The binder covers a largely hydrophobic surface on its target, a DUF4440 domain-containing protein from Mycobacteriales. This surface is made of exposed strands and the loops and helical turns near the end of the chain. Structures and outcomes here all come from model predictions, so experiments might show different effects on binding.

Target sequence, possibly one domain of the protein: MNTELMALLDEKAIVDVTIRYATALDTKDWQRLRECFTPDAVARYGVIADCTGVDAIIEQVSDGMDYLAQTQHILTNHVVLLDGDSATCVCYLQAQHLRDNAKPSWNFILAGQYSDSLVRTGDGWRISERSLELWWTAGDPAVIARD

Starting design, a 77-residue minibinder: SESREEIRRRYRRKFDEVRKQVDEGGDKDDIIKLIKEFLDEDISREIRLLLSILLALVENGVKGQIEKVFKALENLL

Predicted complex (target, then binder):
């Protein structure tokens, strides 16, 4: 398999990790979410506070989402840079949040950019470091601020 | 130790100063500094989230949402 084909397969696999992250969140599949990260992964800013280790990431995310009726995380505009067994991936995020399915007009959108560092592991590519740069929001922030 | 009421008053003062500077068209870097100082407090997850949103909106000049974030913060304080 030539070097260019290997790079394309790696790029696809890296994009697929970010998509798995999004679908895991939207289905609240915390085991699937865990499998997107290395055990010692670090996540910074935005919806997820500074978290060290995959257990902390899962705890923060699940705690922030368990009361929401629905979310939809849309990731686009991926740019992948490969460096052997390491990579970076930058993509856009728009995430819809509904507090109550009976009140869909009461919603909140977070929009911004994920910047990921990834490493190749024996189980495939995994996110080792993630940051969220928030660009704008729309709707009612009270949706995601459980009292 | 500091009582809940004393903590609430301190957080309200920090909130009021940020809101005042935003309302008066204060220096952007000064506003960012005030928000970051507030983020250094031992605040709830929800207040931290809203302040992180506020910080990003101020940094990016997204004015239409800032008032909604202030309202949500005020309801928590």
């Amino acid at each position: 398999m030539n070097t260019e084909l290997m790079a394309l397969l790696d790029e696809k696999a890296i994009v697929d990790v970010t998509i798995r992250y999004a679908t895991a969140l939207d289905t609240k599949d915390w085991q699937r979410l865990r499998e997107c990260f290395t055990p010692d992964a670090v996540a910074r800013y935005g919806v997820i506070a500074d978290c060290t280790g995959v257990d902390a990431i899962i705890e923060q995310v699940s705690d922030g989402m368990d009361y929401l009726a629905q979310t939809q995380h849309i990731l686009t505009n991926h740019v992948v840079l490969l460096d052997g067994d390491s990579a970076t991936c930058v993509c856009y995020l728009q995430a819809q949040h509904l507090r109550d399915n009976a009140k869909p007009s009461w919603n909140f959108i977070l929009a911004g950019q994920y910047s990921d560092s990834l490493v190749r592991t024996g189980d495939g590519w995994r996110i080792s470091e993630r940051s969220l740069e928030l660009w704008w929001t729309a709707g009612d922030p009270a949706v995601i601020a459980r009292d | 130790s500091e009582s809940r009421e004393e903590i609430r008053r301190r957080y309200r003062r920090k909130f009021d100063e940020v809101r005042k500077q935003v309302d008066e068209g204060g220096d952007k870097d000064d506003i960012i500094k005030l928000i970051k100082e507030f983020l250094d407090e031992d605040i709830s997850r929800e207040i931290r989230l809203l302040l992180s949103i506020l910080l990003a909106l101020v940094e990016n000049g997204v004015k239409g949402q800032i008032e909604k974030v202030f309202k949500a913060l005020e309801n928590l304080l």

The binder meets the target mainly through helices 3 and 4. Each mutant is built on the best design so far and compared with it, and mutations always refer to the binder.

We begin in helix 1 with p.Gln21Glu and p.Asp23Glu, at positions with no lasting contact with the target. Predicted binding is unchanged, and neither mutation is kept. The glutamates also stay clear of the interface, which probably explains why the added charge matters little.

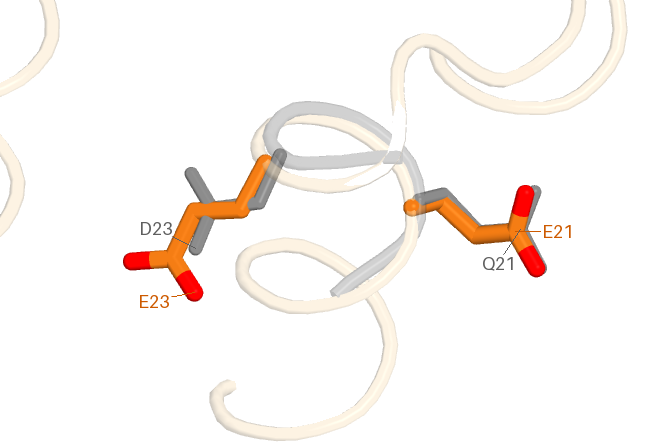
Close-up of p.Gln21Glu and p.Asp23Glu, with old side chains gray and new ones orange; target residues, blue in these views, are too distant to appear here. Dashes in these pictures mark polar contacts in a single prediction; the description keeps to bonds found in a majority of the models.

Binder Val62, in a loop, rests against target Trp136, and Lys68 in helix 4 against target Pro141. With p.Val62Leu and p.Lys68Asn, predicted affinity decreases, so both are dropped. The new residues keep those partners, and Asn68 adds a hydrogen bond to the target's Gly139 backbone. However, binder Leu57 loses target Trp136, perhaps displaced by the larger Leu62.

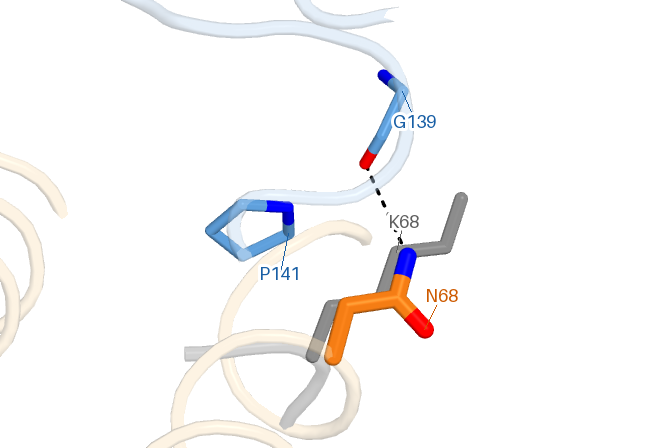
The p.Lys68Asn mutation beside target Gly139 and Pro141.

The next mutant pairs p.Leu49Met, where helix 3 touches target Val47 and Ile144, with p.Lys68Arg, beside target Pro141. It scores about level in silico and is set aside. Met49 additionally reaches target Ile48, and Arg68 hydrogen-bonds to the target's Gly139 backbone. Target Arg146 gains a salt bridge with binder Glu46 but also lies near the like charge of binder Arg45, so gains and costs may cancel.

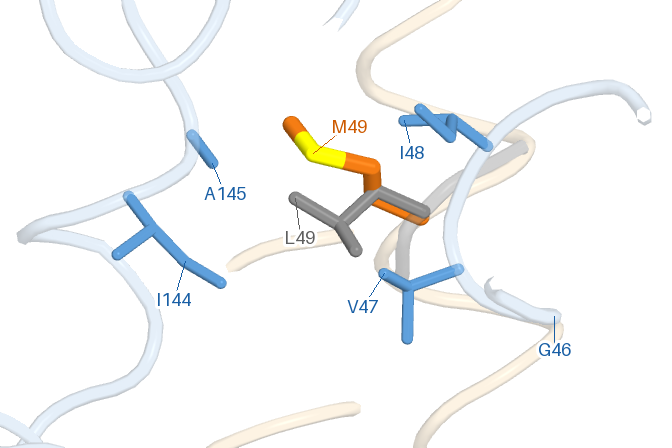
The p.Leu49Met mutation with target Val47, Ile48 and Ile144.

In helix 3, Glu46 lies against target Ala145 and Arg146, while Ile53 meets target Phe108, Leu110 and Leu134. The mutant with p.Glu46Tyr and p.Ile53Val is predicted to bind worse and is discarded. It cannot be placed reliably on the target, so contacts offer no explanation. Removing an acid near an arginine and trimming a hydrophobic side chain are both plausible costs.

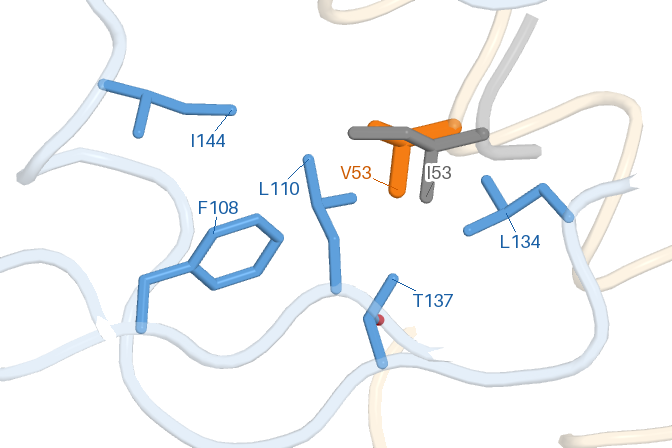
The p.Ile53Val mutation among target Phe108, Leu110 and Leu134.

Now take p.Arg45Lys and p.Lys68Pro. Arg45 in helix 3 hydrogen-bonds to the side chain and backbone of target Gln60, and Lys68 touches target Pro141. Predicted binding is improved, and both mutations are carried forward. Lys45 forms a salt bridge with target Asp63, while Pro68 keeps the Pro141 contact, although binder Gln65 loses its hydrogen bond to target Thr137. The charge pair may help, as may a rigid nonpolar ring replacing a flexible lysine.

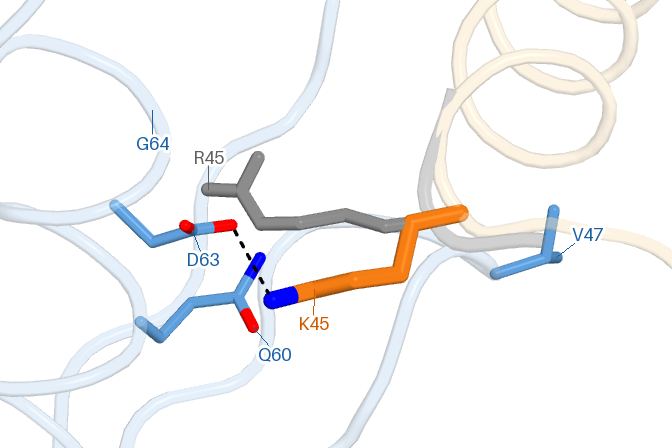
The p.Arg45Lys mutation near target Gln60 and Asp63.

Leu39 in helix 2 now touches target Val47, and Leu57 in helix 3 touches target Trp136. Introducing p.Leu39Ala and p.Leu57Trp makes predicted affinity decrease sharply, and the pair is rejected. Ala39 shifts to target Ile48, and Trp57 finds no stable partner. Binder Asn60 also loses its hydrogen bonds to the backbone of target Leu134 and Trp135, suggesting that the bulky indole pushes the helix off this strand.

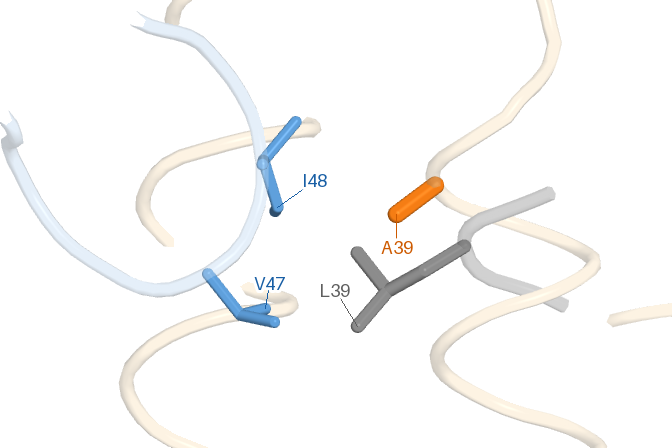
The p.Leu39Ala mutation beside target Val47 and Ile48.

The mutations p.Glu46Asp and p.Ile53Ala shorten two helix 3 side chains, which contact target Ala145 and Arg146, and target Phe108, respectively. This mutant badly underperforms in silico and is not kept. No trustworthy binding arrangement emerges. Alanine may leave a hydrophobic gap, and aspartate has less reach and favors helices less than glutamate, but the effects cannot be separated.

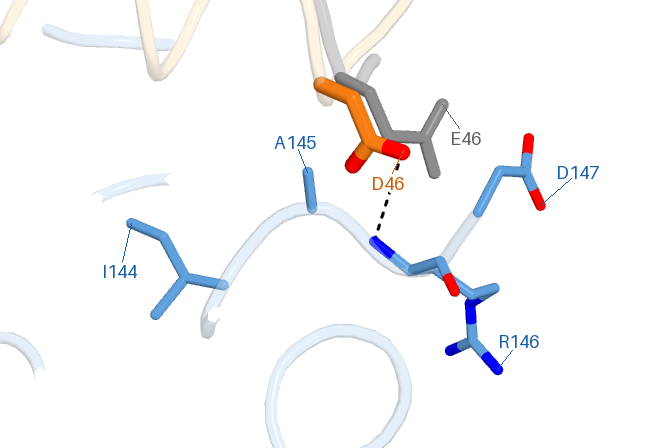
The p.Glu46Asp mutation near target Ala145, Arg146 and Asp147.

Next, p.Leu57Asn replaces the leucine against target Trp136, and p.Leu77Ile alters the final residue, which has no regular target partner. Predicted affinity increases, making this the best design so far. Asn57 hydrogen-bonds to both the backbone and side chain of target Thr137. Binder Gln65 regains its bond to that threonine, and binder Ile53 gains contact with it and target Ile144. Since Ile77 stays off the interface, the likelier cause is a short amide satisfying polar groups on the strand.

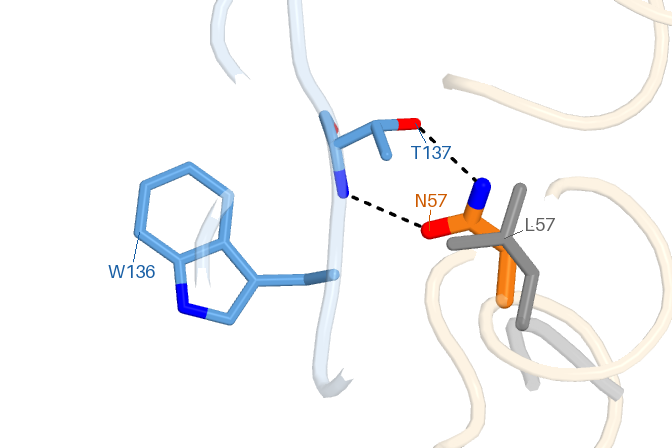
The p.Leu57Asn mutation with target Trp136 and Thr137.

Consider p.Arg48Ile, where helix 3 lies against target Ile48, together with p.Asn57His, at the residue bonded to target Thr137. The mutant is predicted to bind much worse, so Arg48 and Asn57 stay. The new isoleucine retains its contact, but His57 only grazes Thr137, and binder Gln65 loses hold of it too. An imidazole ring may not fit the geometry that suits the amide.

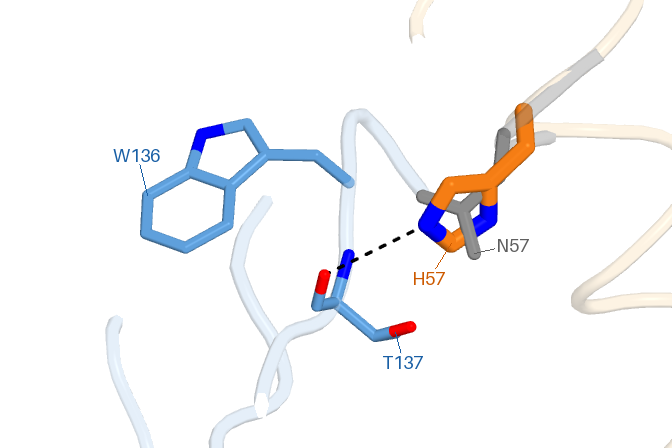
The p.Asn57His mutation with target Trp136 and Thr137.

Ala56 in helix 3 sits against target Leu134, and Ala72 in helix 4 against target Pro141 and Ala142. With p.Ala56Trp and p.Ala72Phe, predicted binding is greatly reduced, and both alanines are retained. The mutant has no dependable position on the target. Alanines often mark places of close approach, so one or both rings probably lack room.

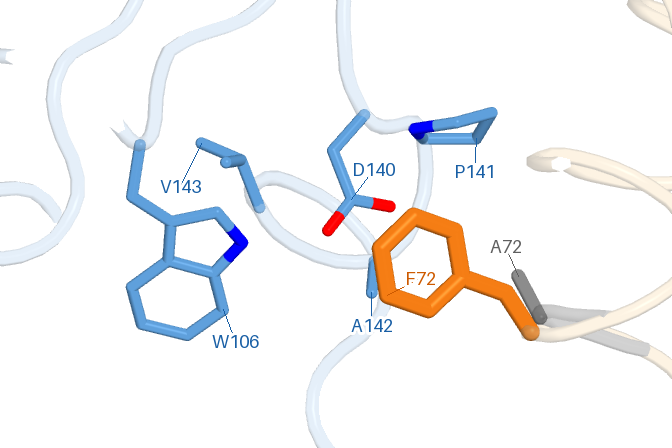
The p.Ala72Phe mutation, overlaid on the earlier design's pose, near target Pro141 and Ala142.

The following mutant combines p.Glu24Ala, away from the target in helix 1, with p.Ile53Val, whose isoleucine now touches target Phe108, Thr137 and Ile144. Predicted affinity stays about the same, and neither is adopted. Val53 keeps Phe108 and Thr137 but loses Ile144. Valine thus seems tolerable, which casts suspicion on Tyr46 in the earlier pairing, although the surrounding design has since changed.

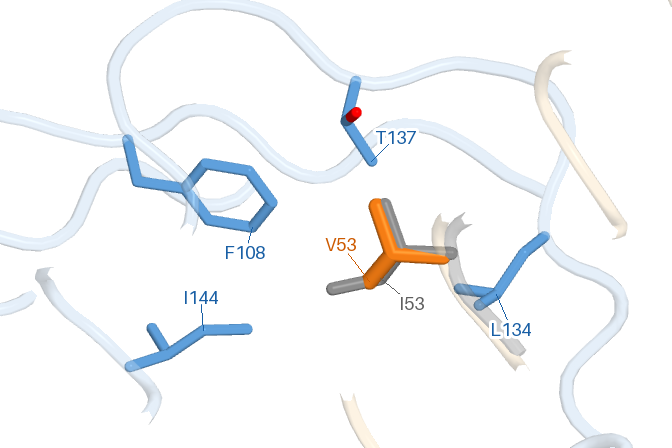
The p.Ile53Val mutation with target Phe108, Thr137 and Ile144.

Lys33 in helix 2 has no persistent target contact, while Leu76 in helix 4 leans on target Asp147. After p.Lys33Ala and p.Leu76Ser, predicted binding is essentially unchanged, and the best design so far stands. Ala33 remains off the interface, and Ser76 just brushes target Ala145 and Asp147. A leucine beside a charged chain end probably contributes little.

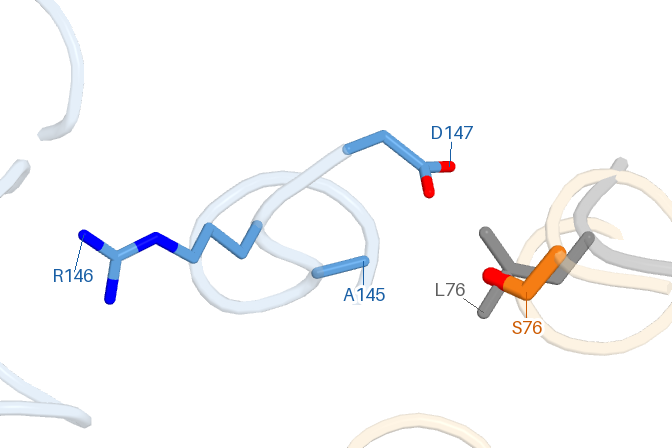
The p.Leu76Ser mutation near target Ala145, Arg146 and Asp147.

With p.Ala56Met and p.Ala72Leu, we return to the alanines facing target Leu134 and target Pro141 and Ala142. The mutant scores far below the best design so far in silico and is dropped. Again its placement is uncertain. Even flexible side chains appear too large, though either position alone could be responsible.

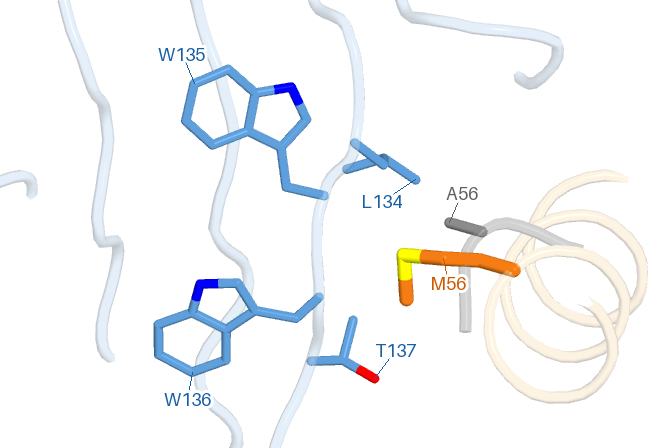
The p.Ala56Met mutation beside target Leu134, Trp135 and Trp136.

Leu39 touches target Val47, and Ser52 in helix 3 touches target Ile48. The mutant carrying p.Leu39Ala and p.Ser52Gly outperforms the best design so far in silico and replaces it. Ala39 still meets Val47, Gly52 lightly skims target Val47, Ile48 and Leu134, and binder Ile53 gains target Leu110. Smaller residues may let the helices settle closer. The result also points to Trp57 as the likelier problem in the earlier Ala39 mutant.

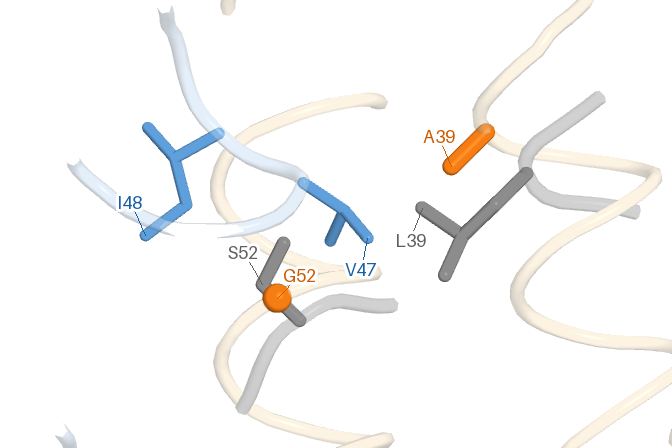
The p.Ser52Gly and p.Leu39Ala mutations beside target Val47 and Ile48.

Next come p.Lys14Leu in helix 1 and p.Lys63Glu in helix 4, replacing lysines that do not consistently reach the target. The mutant is predicted to bind about equally well and is not taken forward. Neither replacement engages the target, so the shift in charge seems to go unnoticed.

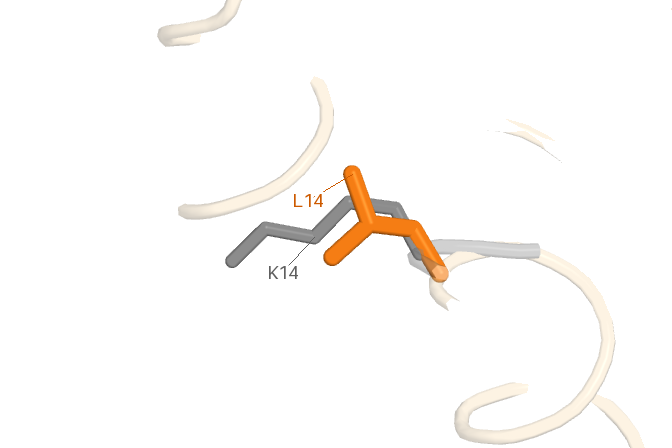
The p.Lys14Leu mutation, with no target residue near enough to draw.

Binder Arg48 now lies along target Val47 and Ile48, and binder Leu49 contacts target Ile48 and Ile144. With p.Arg48Tyr and p.Leu49Ile, predicted affinity decreases steeply, and both are rejected. Tyr48 keeps its partners and adds a hydrogen bond to the target's Ala49 backbone, but Ile49 has only a faint contact with Ile144. Binder Ala39 and Ile53 lose target Val47 and Leu110, respectively. The ring or the branching near the backbone may spoil the close fit.

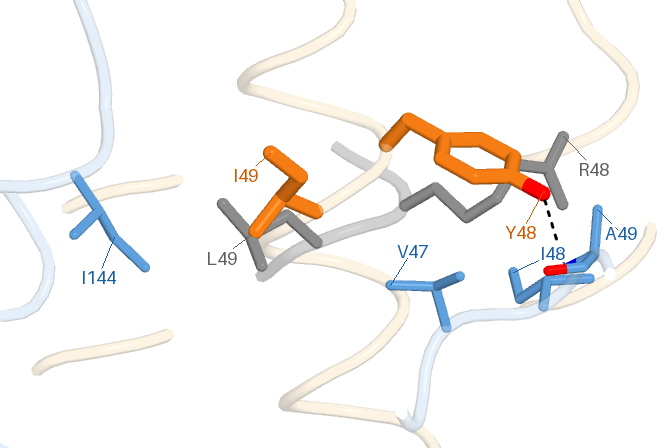
The p.Arg48Tyr and p.Leu49Ile mutations with target Val47, Ile48, Ala49 and Ile144.

Asn60 in helix 3 rests against target Trp135 and hydrogen-bonds to its backbone, while Leu76 touches target Asp147. Under p.Asn60Ser and p.Leu76Met, predicted binding is reduced, so neither is kept. Ser60 preserves the bond but loses the packing, and Met76 moves to target Ala145. Since position 76 tolerated serine, the smaller residue at 60 is the likelier cost.

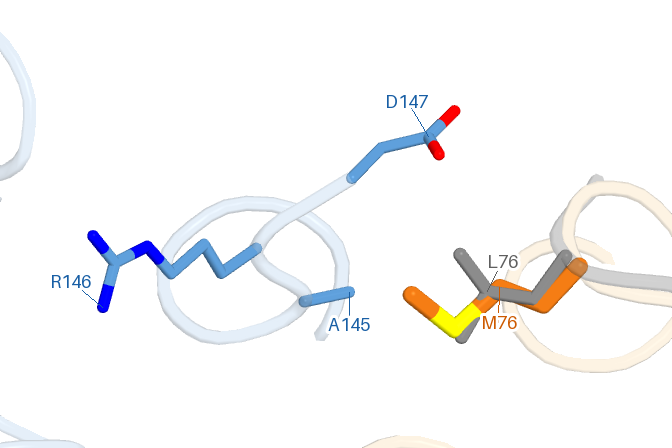
The p.Leu76Met mutation near target Ala145, Arg146 and Asp147.

The pair p.Asn57Gln and p.Asn60Tyr changes the asparagines bonded to target Thr137 and Trp135. This mutant is predicted to bind far worse and is discarded. Gln57 bonds to the Thr137 side chain but no longer to its backbone. Tyr60 contacts target Leu134 and Trp135 and hydrogen-bonds to the latter, yet also gives up the backbone bond. Longer side chains may hold the helix away from the strand.

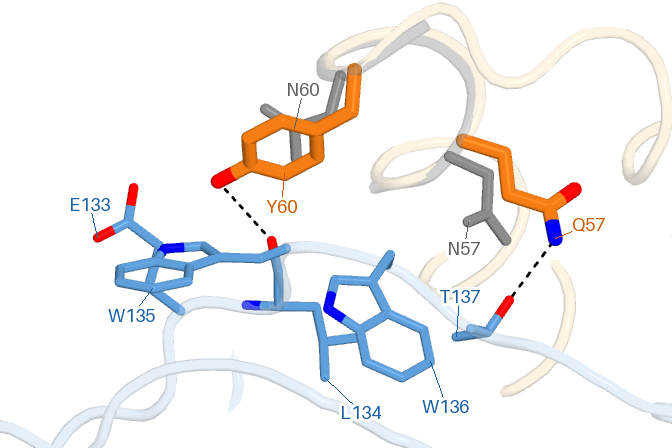
The p.Asn60Tyr and p.Asn57Gln mutations along target Leu134 to Thr137.

The best design overall carries p.Leu39Ala, p.Arg45Lys, p.Ser52Gly, p.Leu57Asn, p.Lys68Pro and p.Leu77Ile. It is predicted to bind far better than the starting design, with a confidently modelled interface.

Final sequence: SESREEIRRRYRRKFDEVRKQVDEGGDKDDIIKLIKEFADEDISKEIRLLLGILLANVENGVKGQIEPVFKALENLI

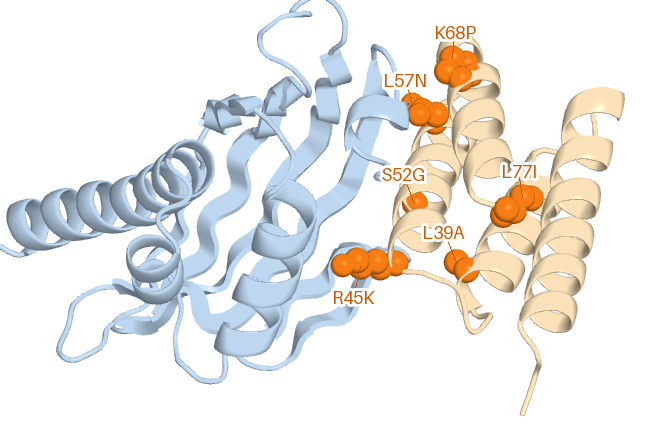
The final complex, with the target pale blue, the binder pale orange and side chains that differ from the start as orange spheres.

For this target, the predictions favor a close hydrophobic fit bordered by short polar side chains. Binder Leu49 and Ile53 cover target Ile48, Phe108, Leu110 and Ile144, with valine apparently acceptable at 53. Binder Leu50, Pro68, Val69 and Ala72 surround target Pro141, and binder Val62 meets target Trp136. Asparagines at binder positions 57 and 60 bond to the backbone of target Thr137 and Trp135, supported by binder Gln65 at Thr137 and Gly139. Binder Lys45 pairs with target Asp63, and binder Glu46 lies beside target Arg146.

The predictions also favor small residues at binder positions 39, 52, 56 and 72. They argue against enlarging 56 and 72 together, placing anything bulkier than leucine or asparagine at 57, or replacing Glu46, Arg48 or Asn60, though each warning rests on paired mutations. Position 76 and the tested positions away from the interface appear more forgiving.